Side-chain substitutions in a minibinder directed at a Burkholderiales thioredoxin-like fold protein

The target was a thioredoxin-like fold domain-containing protein from Burkholderiales, with the sequence: MPAASQSGIQNSAKTPFLAWPADLRQAALAAHARGEPIVLMVSLPGCPWCELLRRNYLGPMQSEGVAAYEFMLQERNRNLIDFRAQRTTPAAFSTANKVTMTPTVLFLGREGQEVAPRIEGVASADFIGAILDERLATARARIKTMR

The starting design was a minibinder of 93 residues: QLIYFMLDPELLSAEELLEMVEHFEKVLFFFIKKNNVDESVIDNFRKLAEEFEEAVKKGESDEKLDKLFDEVRAEFSKQMMKLIDLEEEKRKQ

Here is the predicted structure of the unmutated complex.
């Protein structure tokens, strides 16, 4: 589990940071074996809706076994392994995947393909939970049809 | 409909940062009205937003604009988290 002193200190003093995806390829393979997508939230420090998603939705979902991960959009000096087994950073990964706003929630299959439409921002605070549930269900259904 | 989001400020021009400040204000106002909160709670945010806008108009240095924007963002986050907590408390009742 990432340390509580990460870039989420200002926002996540009340809630734990989601998991750091040191190796997205390995995480995705393990999740796929369980019929699960990778659920990746791209955040920024001081993002209230990122905190809401973490606290009320993605954190509880992770506790129930969802492969939920998080990194910060602006991180340029923290390395991770991408779906092509190559070194990248959150900033470079975000650019490559056209992630420009937070929160963005990606639903990724074993090869990094989006297996449900991403969530960009929060359009309705009253319905975000239902939208997350629908996207997760869509992703799981898609994964069942994949090898 | 109003969509809440935050862009990476390191990638934005002064004009784009000002657009982001205007977005923050719209979001705060929406939630204040939704929750029947006194508008005065965002007076400090508005003061900081005006200071930032004036700094942009004056052509202040990027360093000063970044510092002022960080102050605006911090105040936005502070007030927005209070509104989120308020809504959560109302849902528990």
């Amino acid at each position: 589990m990432p340390a509580a002193s990460q870039s989420g200190i200002q926002n996540s003093a009340k809630t734990p940071f989601l998991a750091w995806p040191a190796d997205l390829r390995q995480a995705a393979l393990a999740a796929h074996a369980r019929g699960e997508p990778i659920v990746l939230m791209v955040s920024l420090p001081g993002c209230p809706w990122c905190e809401l998603l973490r606290r009320n939705y993605l954190g509880p979902m992770q506790s129930e076994g969802v492969a939920a991960y998080e990194f910060m959009l602006q991180e340029r000096n923290r390395n991770l392994i991408d779906f092509r087994a190559q070194r990248t950073t959150p900033a470079a990964f975000s650019t490559a995947n056209k992630v420009t706003m937070t929160p963005t929630v990606l639903f990724l299959g074993r090869e990094g393909q989006e297996v449900a439409p991403r969530i960009e921002g929060v359009a309705s605070a009253d319905f975000i939970g239902a939208i997350l549930d629908e996207r997760l269900a869509t992703a799981r259904a898609r994964i069942k049809t994949m090898r | 409909q109003l969509i809440y989001f935050m862009l990476d400020p390191e990638l934005l021009s002064a004009e784009e940062l000002l657009e982001m400040v205007e977005h923050f204000e719209k979001v705060l106002f929406f939630f204040i009205k939704k929750n029947n909160v006194d508008e005065s709670v965002i007076d400090n945010f508005r003061k900081l937003a005006e200071e930032f806008e004036e700094a942009v108009k004056k052509g202040e240095s990027d360093e000063k604009l970044d510092k002022l924007f960080d102050e605006v963002r911090a105040e936005f986050s502070k007030q927005m988290m209070k509104l989120i907590d308020l809504e959560e408390e109302k849902r528990k009742q």

The site centred on the target segment from Leu44 to Trp49, followed by a helix bearing Glu51 and Arg55. Neighbouring target loops supplied Leu73, Gln74 and Arg76, Thr100 to Pro103, and the stretch from Glu120 to Asp126. The binder's N-terminal loop lay across this surface, with Tyr4 and Met6 hydrogen-bonded, backbone to backbone, to target Val122 and Thr102, respectively. Its third helix covered target Pro48, and its first helix reached target Trp49 and Asp126.

All structures and binding outcomes described here were predicted by computation, and none was measured experimentally. Each variant was made from, and compared with, the best design so far, termed the reference.

The variant p.Glu10Asp + p.Ser77His ranked better than the starting design and became the reference. In the binder's loop, Glu10 had only grazed target Arg76, whereas the shorter Asp10 formed a salt bridge with it. In the third helix, His77 gave up the serine's hydrogen bond to the backbone of target Gly46, but its ring lay against Gly46 and Pro48 and hydrogen-bonded to Glu51. Either new pairing could have accounted for the gain.

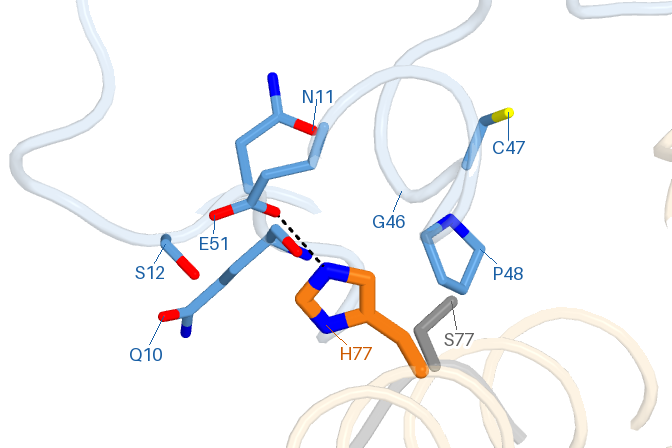
The p.Ser77His substitution, with the old side chain in gray, the new one in orange, and target residues including Gly46, Pro48 and Glu51 in blue. These views use one predicted model apiece and draw its polar contacts as dashes; the text follows the consensus of the predictions, so the two can differ.

With p.Leu2Phe + p.Tyr4Phe, the design ranked worse. Binder residue 2 remained at the margin of target Val122 and Ala123. Phe4 preserved the tyrosine's contacts with target Trp49 and Val122, including the backbone hydrogen bond, and also reached Ala123. The contacts did not explain the decline.

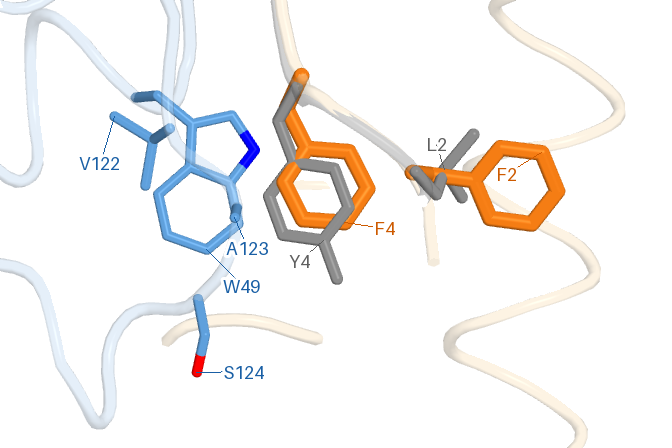
The p.Tyr4Phe and p.Leu2Phe substitutions beside target Trp49, Val122 and Ala123.

The combination p.Leu2Gln + p.Phe5Ser + p.Asp70Asn was far less likely to bind, by the model, and could not be placed reliably on the target. In the reference, binder Phe5 rested on target Met101, while Leu2 was peripheral and Asp70 made no persistent contact. Loss of the aromatic ring against the methionine was therefore a plausible cause, though it was not tested alone.

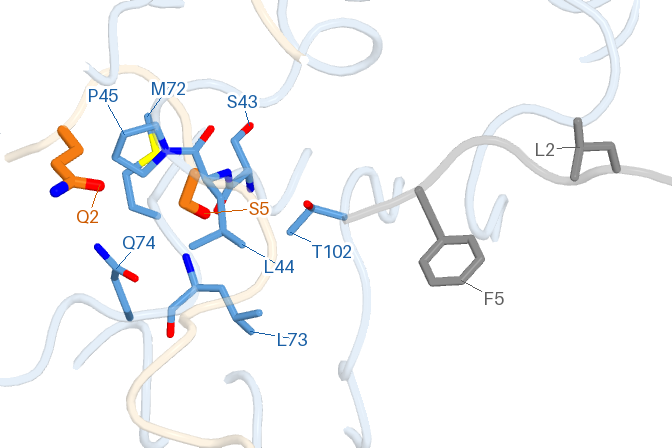
The p.Phe5Ser and p.Leu2Gln substitutions, overlaid on the reference pose, with target Leu44, Leu73, Gln74 and Thr102.

The variant p.Leu2Phe + p.Glu88Ile ranked worse. Phe2 again only brushed the target. In the third helix, Ile88 exchanged the glutamate's salt bridge with target Arg55 for faint contact with Leu52 and Asn56, while binder Arg91 gained contact with target Asp126 and a hydrogen bond to the Ala125 backbone. The lost charge pair may have outweighed these gains in this reference, but an effect of Phe2 could not be excluded.

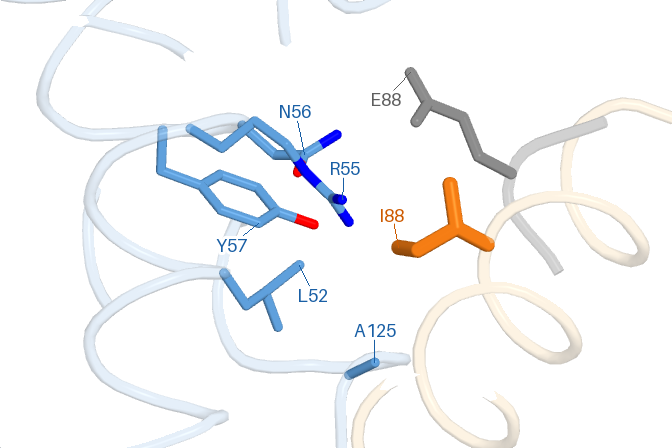
The p.Glu88Ile substitution near target Leu52, Arg55 and Asn56.

Introducing p.Asp70Leu + p.Met81Leu into the third helix gave a far worse ranking. Leu70 stayed out of the interface, and Leu81 met target Pro48 and Glu51 as the methionine had. Binder Arg73 even gained a hydrogen bond to the backbone of target Pro45, and binder Glu88 settled against target Leu52. Nothing in these contacts accounted for so large a fall.

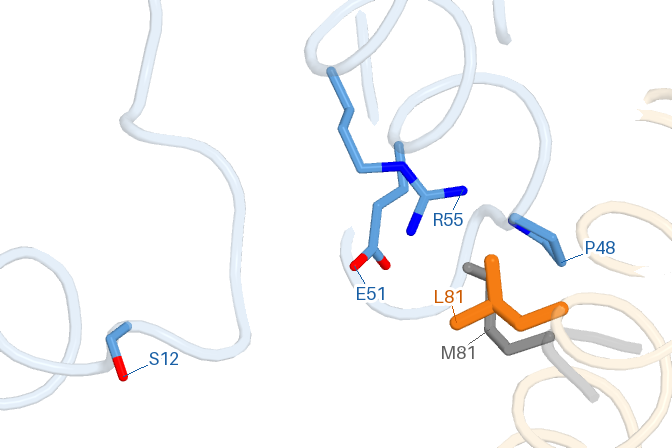
The p.Met81Leu substitution with target Pro48, Glu51 and Arg55.

The variant p.Tyr4Asp + p.Asp10Lys + p.Glu88Ile ranked far worse, and its binding mode was uncertain. It removed the binder ring that had lain on target Trp49 and Val122, along with the carboxylates paired with target Arg76 and Arg55. An aspartate would be expected to suit that nonpolar patch poorly, and a lysine to repel Arg76, but their effects could not be separated.

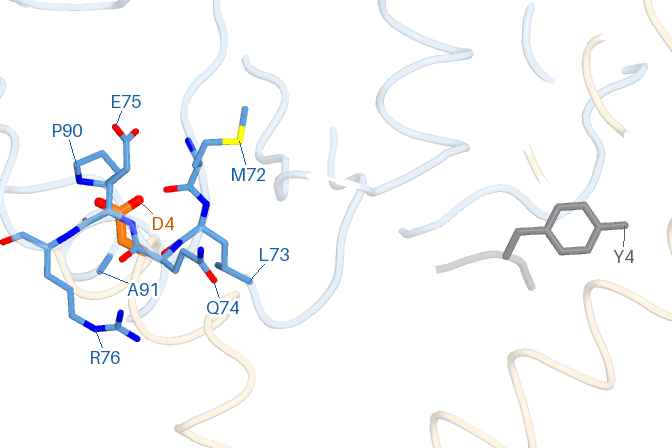
The p.Tyr4Asp substitution, overlaid on the reference pose, with target Leu73, Gln74 and Arg76.

By the model, p.Phe5Leu + p.Arg73Phe made binding far less likely. Leu5 only skimmed target Met101 and its surroundings, and binder Asp8 lost its salt bridge with target Arg76. Phe73, in the third helix, acquired a contact with target Gly46. The looser fit at position 5 suggested that hydrophobicity alone could not replace the broad face of a phenyl ring.

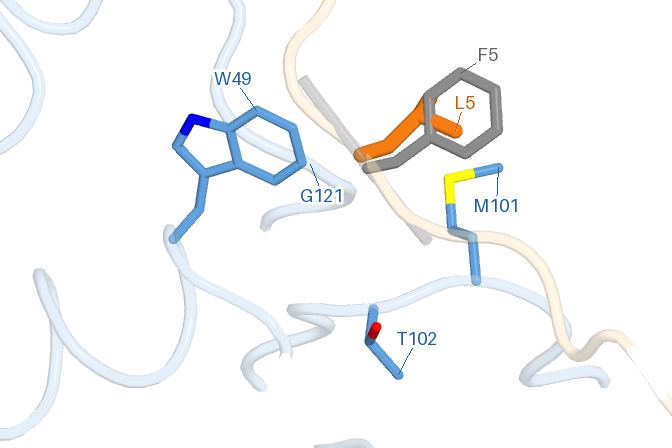
The p.Phe5Leu substitution among target Trp49, Met101, Thr102 and Gly121.

The pair p.Phe5Ser + p.Met80His ranked far worse and yielded no dependable model of the complex. Besides removing the ring that met target Met101, it replaced the third-helix methionine that had covered target Pro48 and Trp49. Both changes put polar groups where the target offered nonpolar surface, and either may have been responsible.

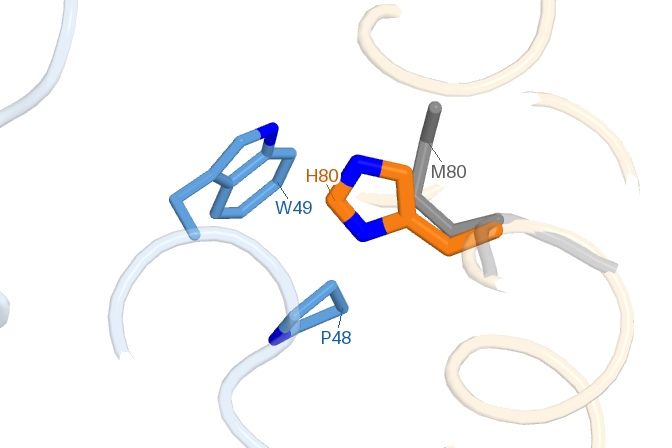
The p.Met80His substitution, overlaid on the reference pose, with target Pro48 and Trp49.

The variant p.Gln1His + p.Phe76Ile ranked worse. The binder's terminal residue kept its glancing contact with target Ala123, but Ile76 in the third helix no longer held the phenylalanine's contact with target Pro48. The shorter, beta-branched side chain probably reached the proline ring less easily.

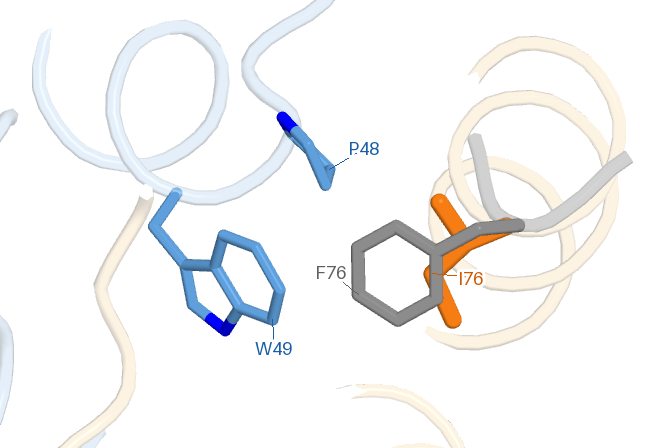
The p.Phe76Ile substitution with target Pro48 and Trp49.

For p.Tyr4Pro + p.Leu11Met, the ranking was far worse. Pro4 retained contact with target Trp49 and a backbone hydrogen bond to Val122, but ceased to pack against the valine. Met11, like the leucine, scarcely met target Arg76, and binder Glu88 gained contact with target Leu52. Proline's smaller surface and restricted backbone may have fitted this part of the loop poorly.

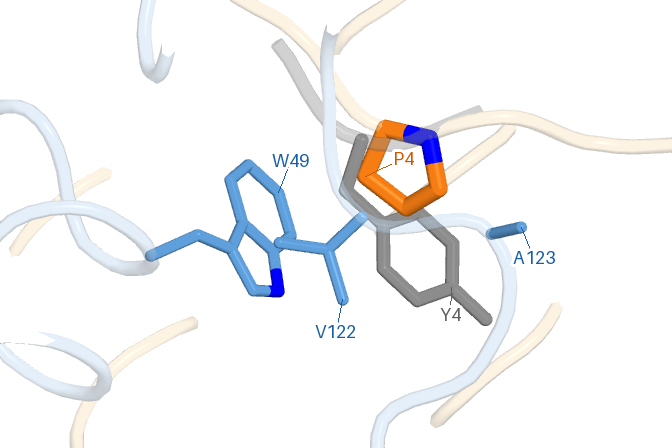
The p.Tyr4Pro substitution beside target Trp49, Val122 and Ala123.

The variant p.Leu2Phe + p.Phe76Leu ranked about level with the reference and was not carried forward. Phe2 remained peripheral, Leu76 lay against target Pro48 and Trp49, and binder Phe24 also came into contact with Trp49. Leucine branches farther from the backbone than isoleucine, which may explain why it preserved the proline contact that Ile76 had lost.

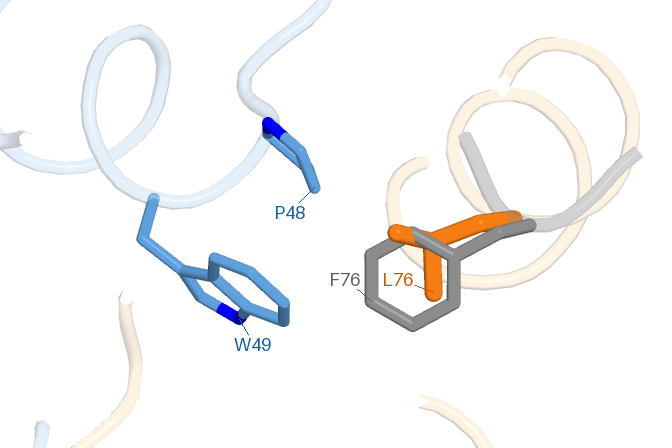
The p.Phe76Leu substitution with target Pro48 and Trp49.

With p.Phe24Met + p.Ala74Lys, the design was predicted to be far less likely to bind. Neither position, in the first and third helices respectively, engaged the target consistently before or after. Binder Met6 nevertheless lost its contact with target Leu44. An indirect effect through the binder's own packing was conceivable, but the contacts left the cause unresolved.

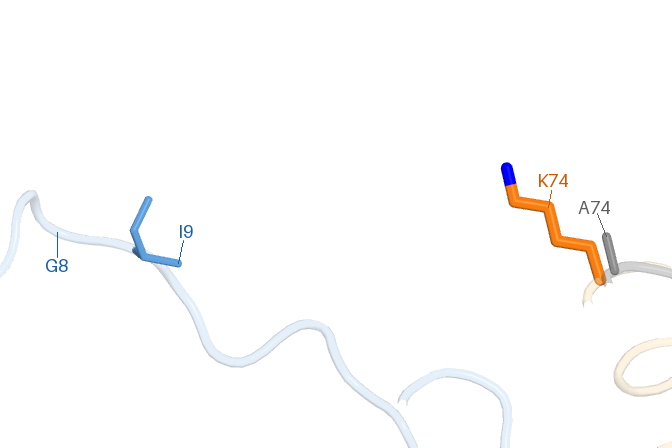
The p.Ala74Lys substitution with target Gly8 and Ile9.

The loop variant p.Leu7Ala + p.Leu11Tyr ranked worse. Tyr11 turned a marginal contact with target Arg76 into close packing and a hydrogen bond. Ala7, however, hardly reached target Met101, against which the leucine had rested. Nonpolar cover of that methionine appeared to matter more than the added interaction with the arginine.

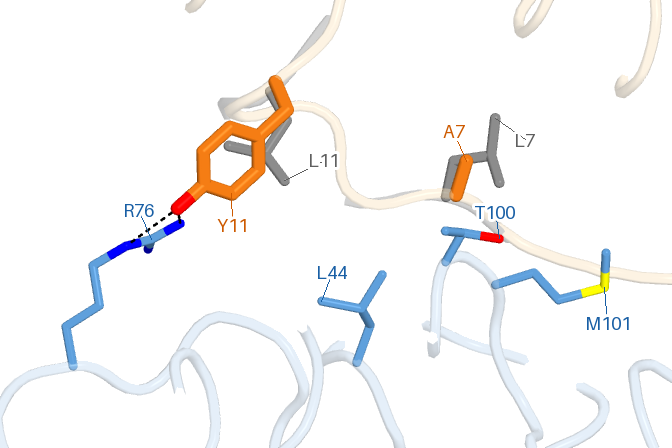
The p.Leu7Ala and p.Leu11Tyr substitutions with target Leu44, Arg76, Thr100 and Met101.

Combining p.Tyr4Gln + p.Asp70Val + p.His77Gly produced a far worse ranking. Gln4 kept the tyrosine's contacts and added hydrogen bonds to target Trp49 and the backbone of Val122 and Ala123, while Val70 stayed clear of the target. Gly77 lost the hydrogen bond to target Glu51 and most of the contact with Gly46 and Pro48. Binder Ile3 also parted from target Gly121, and binder Lys34 from target Asp126. The added hydrogen bonds apparently could not compensate for these scattered losses.

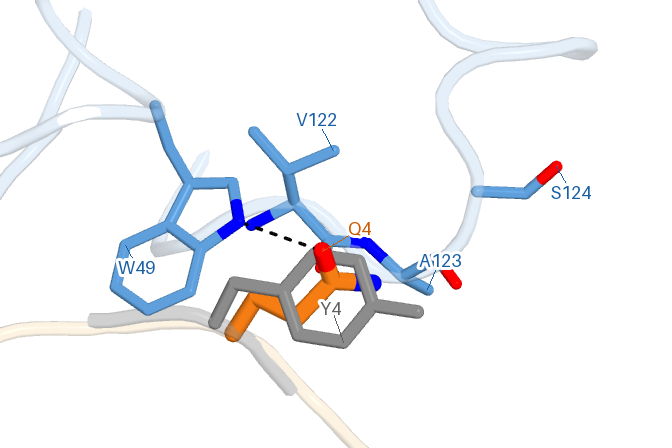
The p.Tyr4Gln substitution beside target Trp49, Val122 and Ala123.

The variant p.Tyr4Phe + p.Ala14Pro + p.Glu50Lys ranked better, and all three substitutions passed into the new reference. Phe4 matched the tyrosine's packing against target Trp49 and Val122 and its backbone hydrogen bond, suggesting that the hydroxyl was dispensable. Pro14 in the first helix and Lys50 in the second had no regular contact with the target. The contacts thus gave no clear reason for the gain, and since Phe4 had also appeared in a worse variant, it could not be credited alone.

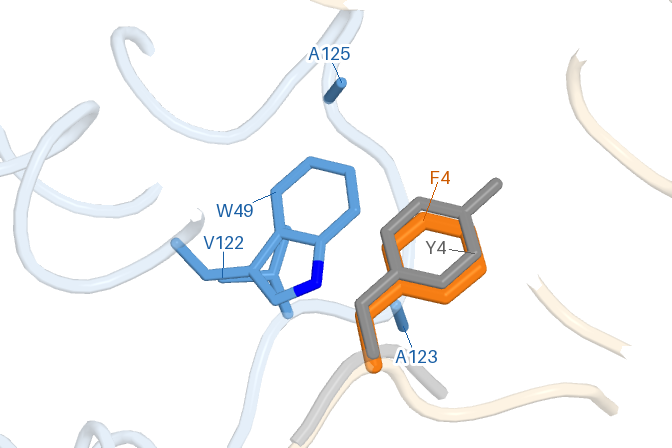
The p.Tyr4Phe substitution with target Trp49, Val122, Ala123 and Ala125.

Against this reference, p.Met6Asp + p.Asp8Ile ranked far worse. Asp6 still met target Cys47 and paired with the Thr102 backbone, but lost the contact with Leu44 and a further hydrogen bond to Thr102. Ile8 stayed against target Leu73 and Gln74 without the salt bridge to Arg76. Elsewhere, binder His77 switched its hydrogen bond from target Glu51 to the Gly46 backbone. The likely difficulty was a charge placed on nonpolar surface together with a charge removed from beside its partner.

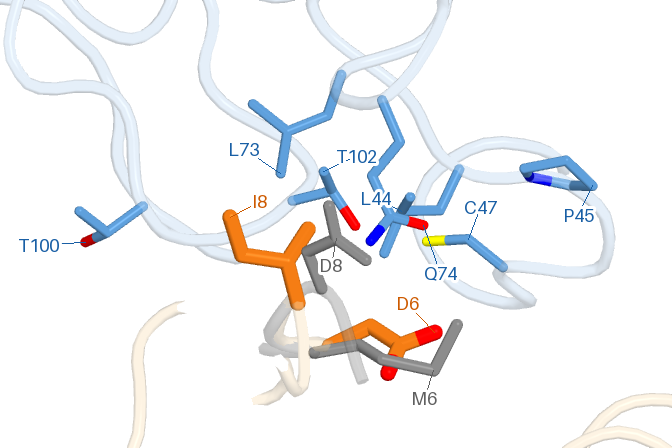
The p.Met6Asp and p.Asp8Ile substitutions with target Leu44, Cys47, Leu73, Gln74 and Thr102.

The model rated p.Phe5Glu + p.Met6Phe + p.Leu11His far less likely to bind and found no reliable placement for it. Glu5 introduced a charge where a ring had met target Met101, and the rigid Phe6 may not have fitted where flexible methionine had lain against target Leu44 and Cys47. Binder Leu11 had been only marginally engaged, making its replacement a less obvious cause.

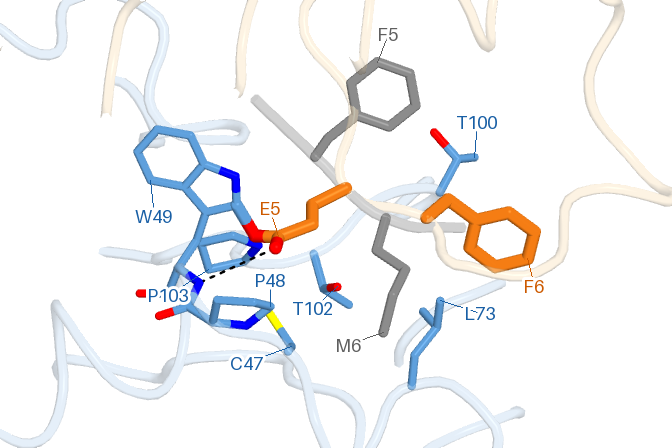
The p.Met6Phe and p.Phe5Glu substitutions with target Cys47, Trp49, Thr100 and Thr102.

The third-helix variant p.Glu87Asp + p.Glu88Ile ranked better and became the reference. Asp87 remained near the like charge of target Asp126, and Ile88 lightly touched target Leu52, Arg55 and Asn56. Binder Arg91 gained contact with Asp126, while binder Asp8 lost contact with target Leu73. When Ile88 was tried earlier it had removed a salt bridge to Arg55, but in this reference Glu88 only grazed that residue, so replacing it may have cost less. A contribution from the shorter Asp87 was equally possible.

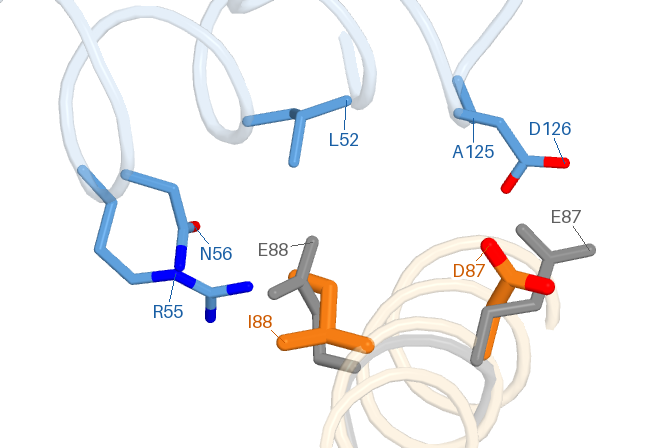
The p.Glu88Ile and p.Glu87Asp substitutions with target Leu52, Arg55, Asn56 and Asp126.

The variant p.Met6Lys + p.Asp8Asn ranked far worse, and its position on the target could not be assigned with confidence. Lys6 brought a charge to the position that had faced target Leu44 and Cys47, while Asn8 lacked the charge that had paired with target Arg76. Both seemed unfavourable, though their shares in the outcome were unknown.

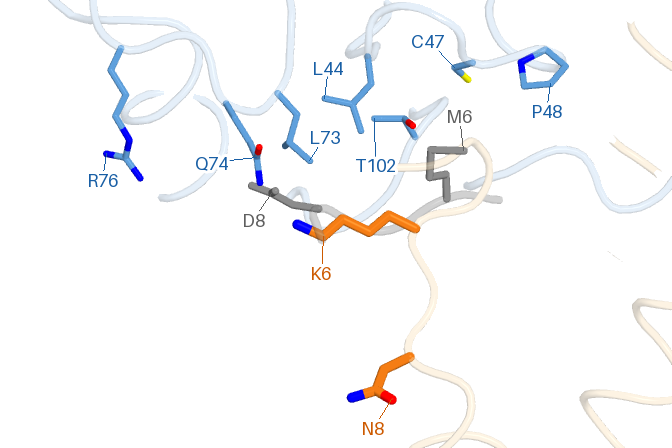
The p.Met6Lys and p.Asp8Asn substitutions with target Leu44, Cys47, Gln74 and Arg76.

The best design overall carried p.Tyr4Phe + p.Glu10Asp + p.Ala14Pro + p.Glu50Lys + p.Ser77His + p.Glu87Asp + p.Glu88Ile. It ranked far better than the starting design, and its interface was predicted with confidence. In that complex, binder Asp10 hydrogen-bonded to target Gln74, binder Asp8 held the salt bridge to target Arg76, and binder Arg91 formed one with target Asp126.

Its sequence was: QLIFFMLDPDLLSPEELLEMVEHFEKVLFFFIKKNNVDESVIDNFRKLAKEFEEAVKKGESDEKLDKLFDEVRAEFHKQMMKLIDLDIEKRKQ

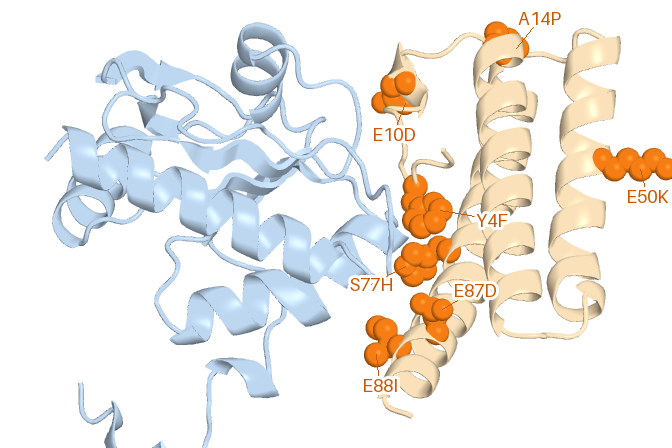
The final complex, with the target in pale blue, the binder in pale orange and side chains that differ from the start as orange spheres.

Because every variant combined substitutions, the preferences of single positions remained inferences. The predictions favoured a binder loop that paired its backbone with target Val122 and Thr102 while covering the adjacent nonpolar surface. This meant an aromatic residue at binder position 4 against target Trp49 and Val122, phenylalanine at 5 and leucine at 7 against Met101, and methionine at 6 against Leu44 and Cys47. Aspartates at binder positions 8 and 10 suited the polar edge formed by target Gln74 and Arg76.

In the helices, the predictions favoured nonpolar cover of target Pro48 and Trp49, supplied by binder Val27, Phe31, Met80, Met81 and Ile84, with phenylalanine or leucine at 76. Histidine at 77 combined such cover with a hydrogen bond to target Glu51. At the rim, binder Asp85 complemented target Arg55, and binder Lys34 and Arg91 complemented target Asp126. The changes to avoid, by the model, were charged or small polar residues at binder positions 4 to 6, glutamine or proline at 4, smaller side chains at 5, 7 or 77, and loss of the charge at 8. Conservative or distant substitutions could not be assumed harmless, and extra hydrogen bonds did not rescue variants that had given up nonpolar packing.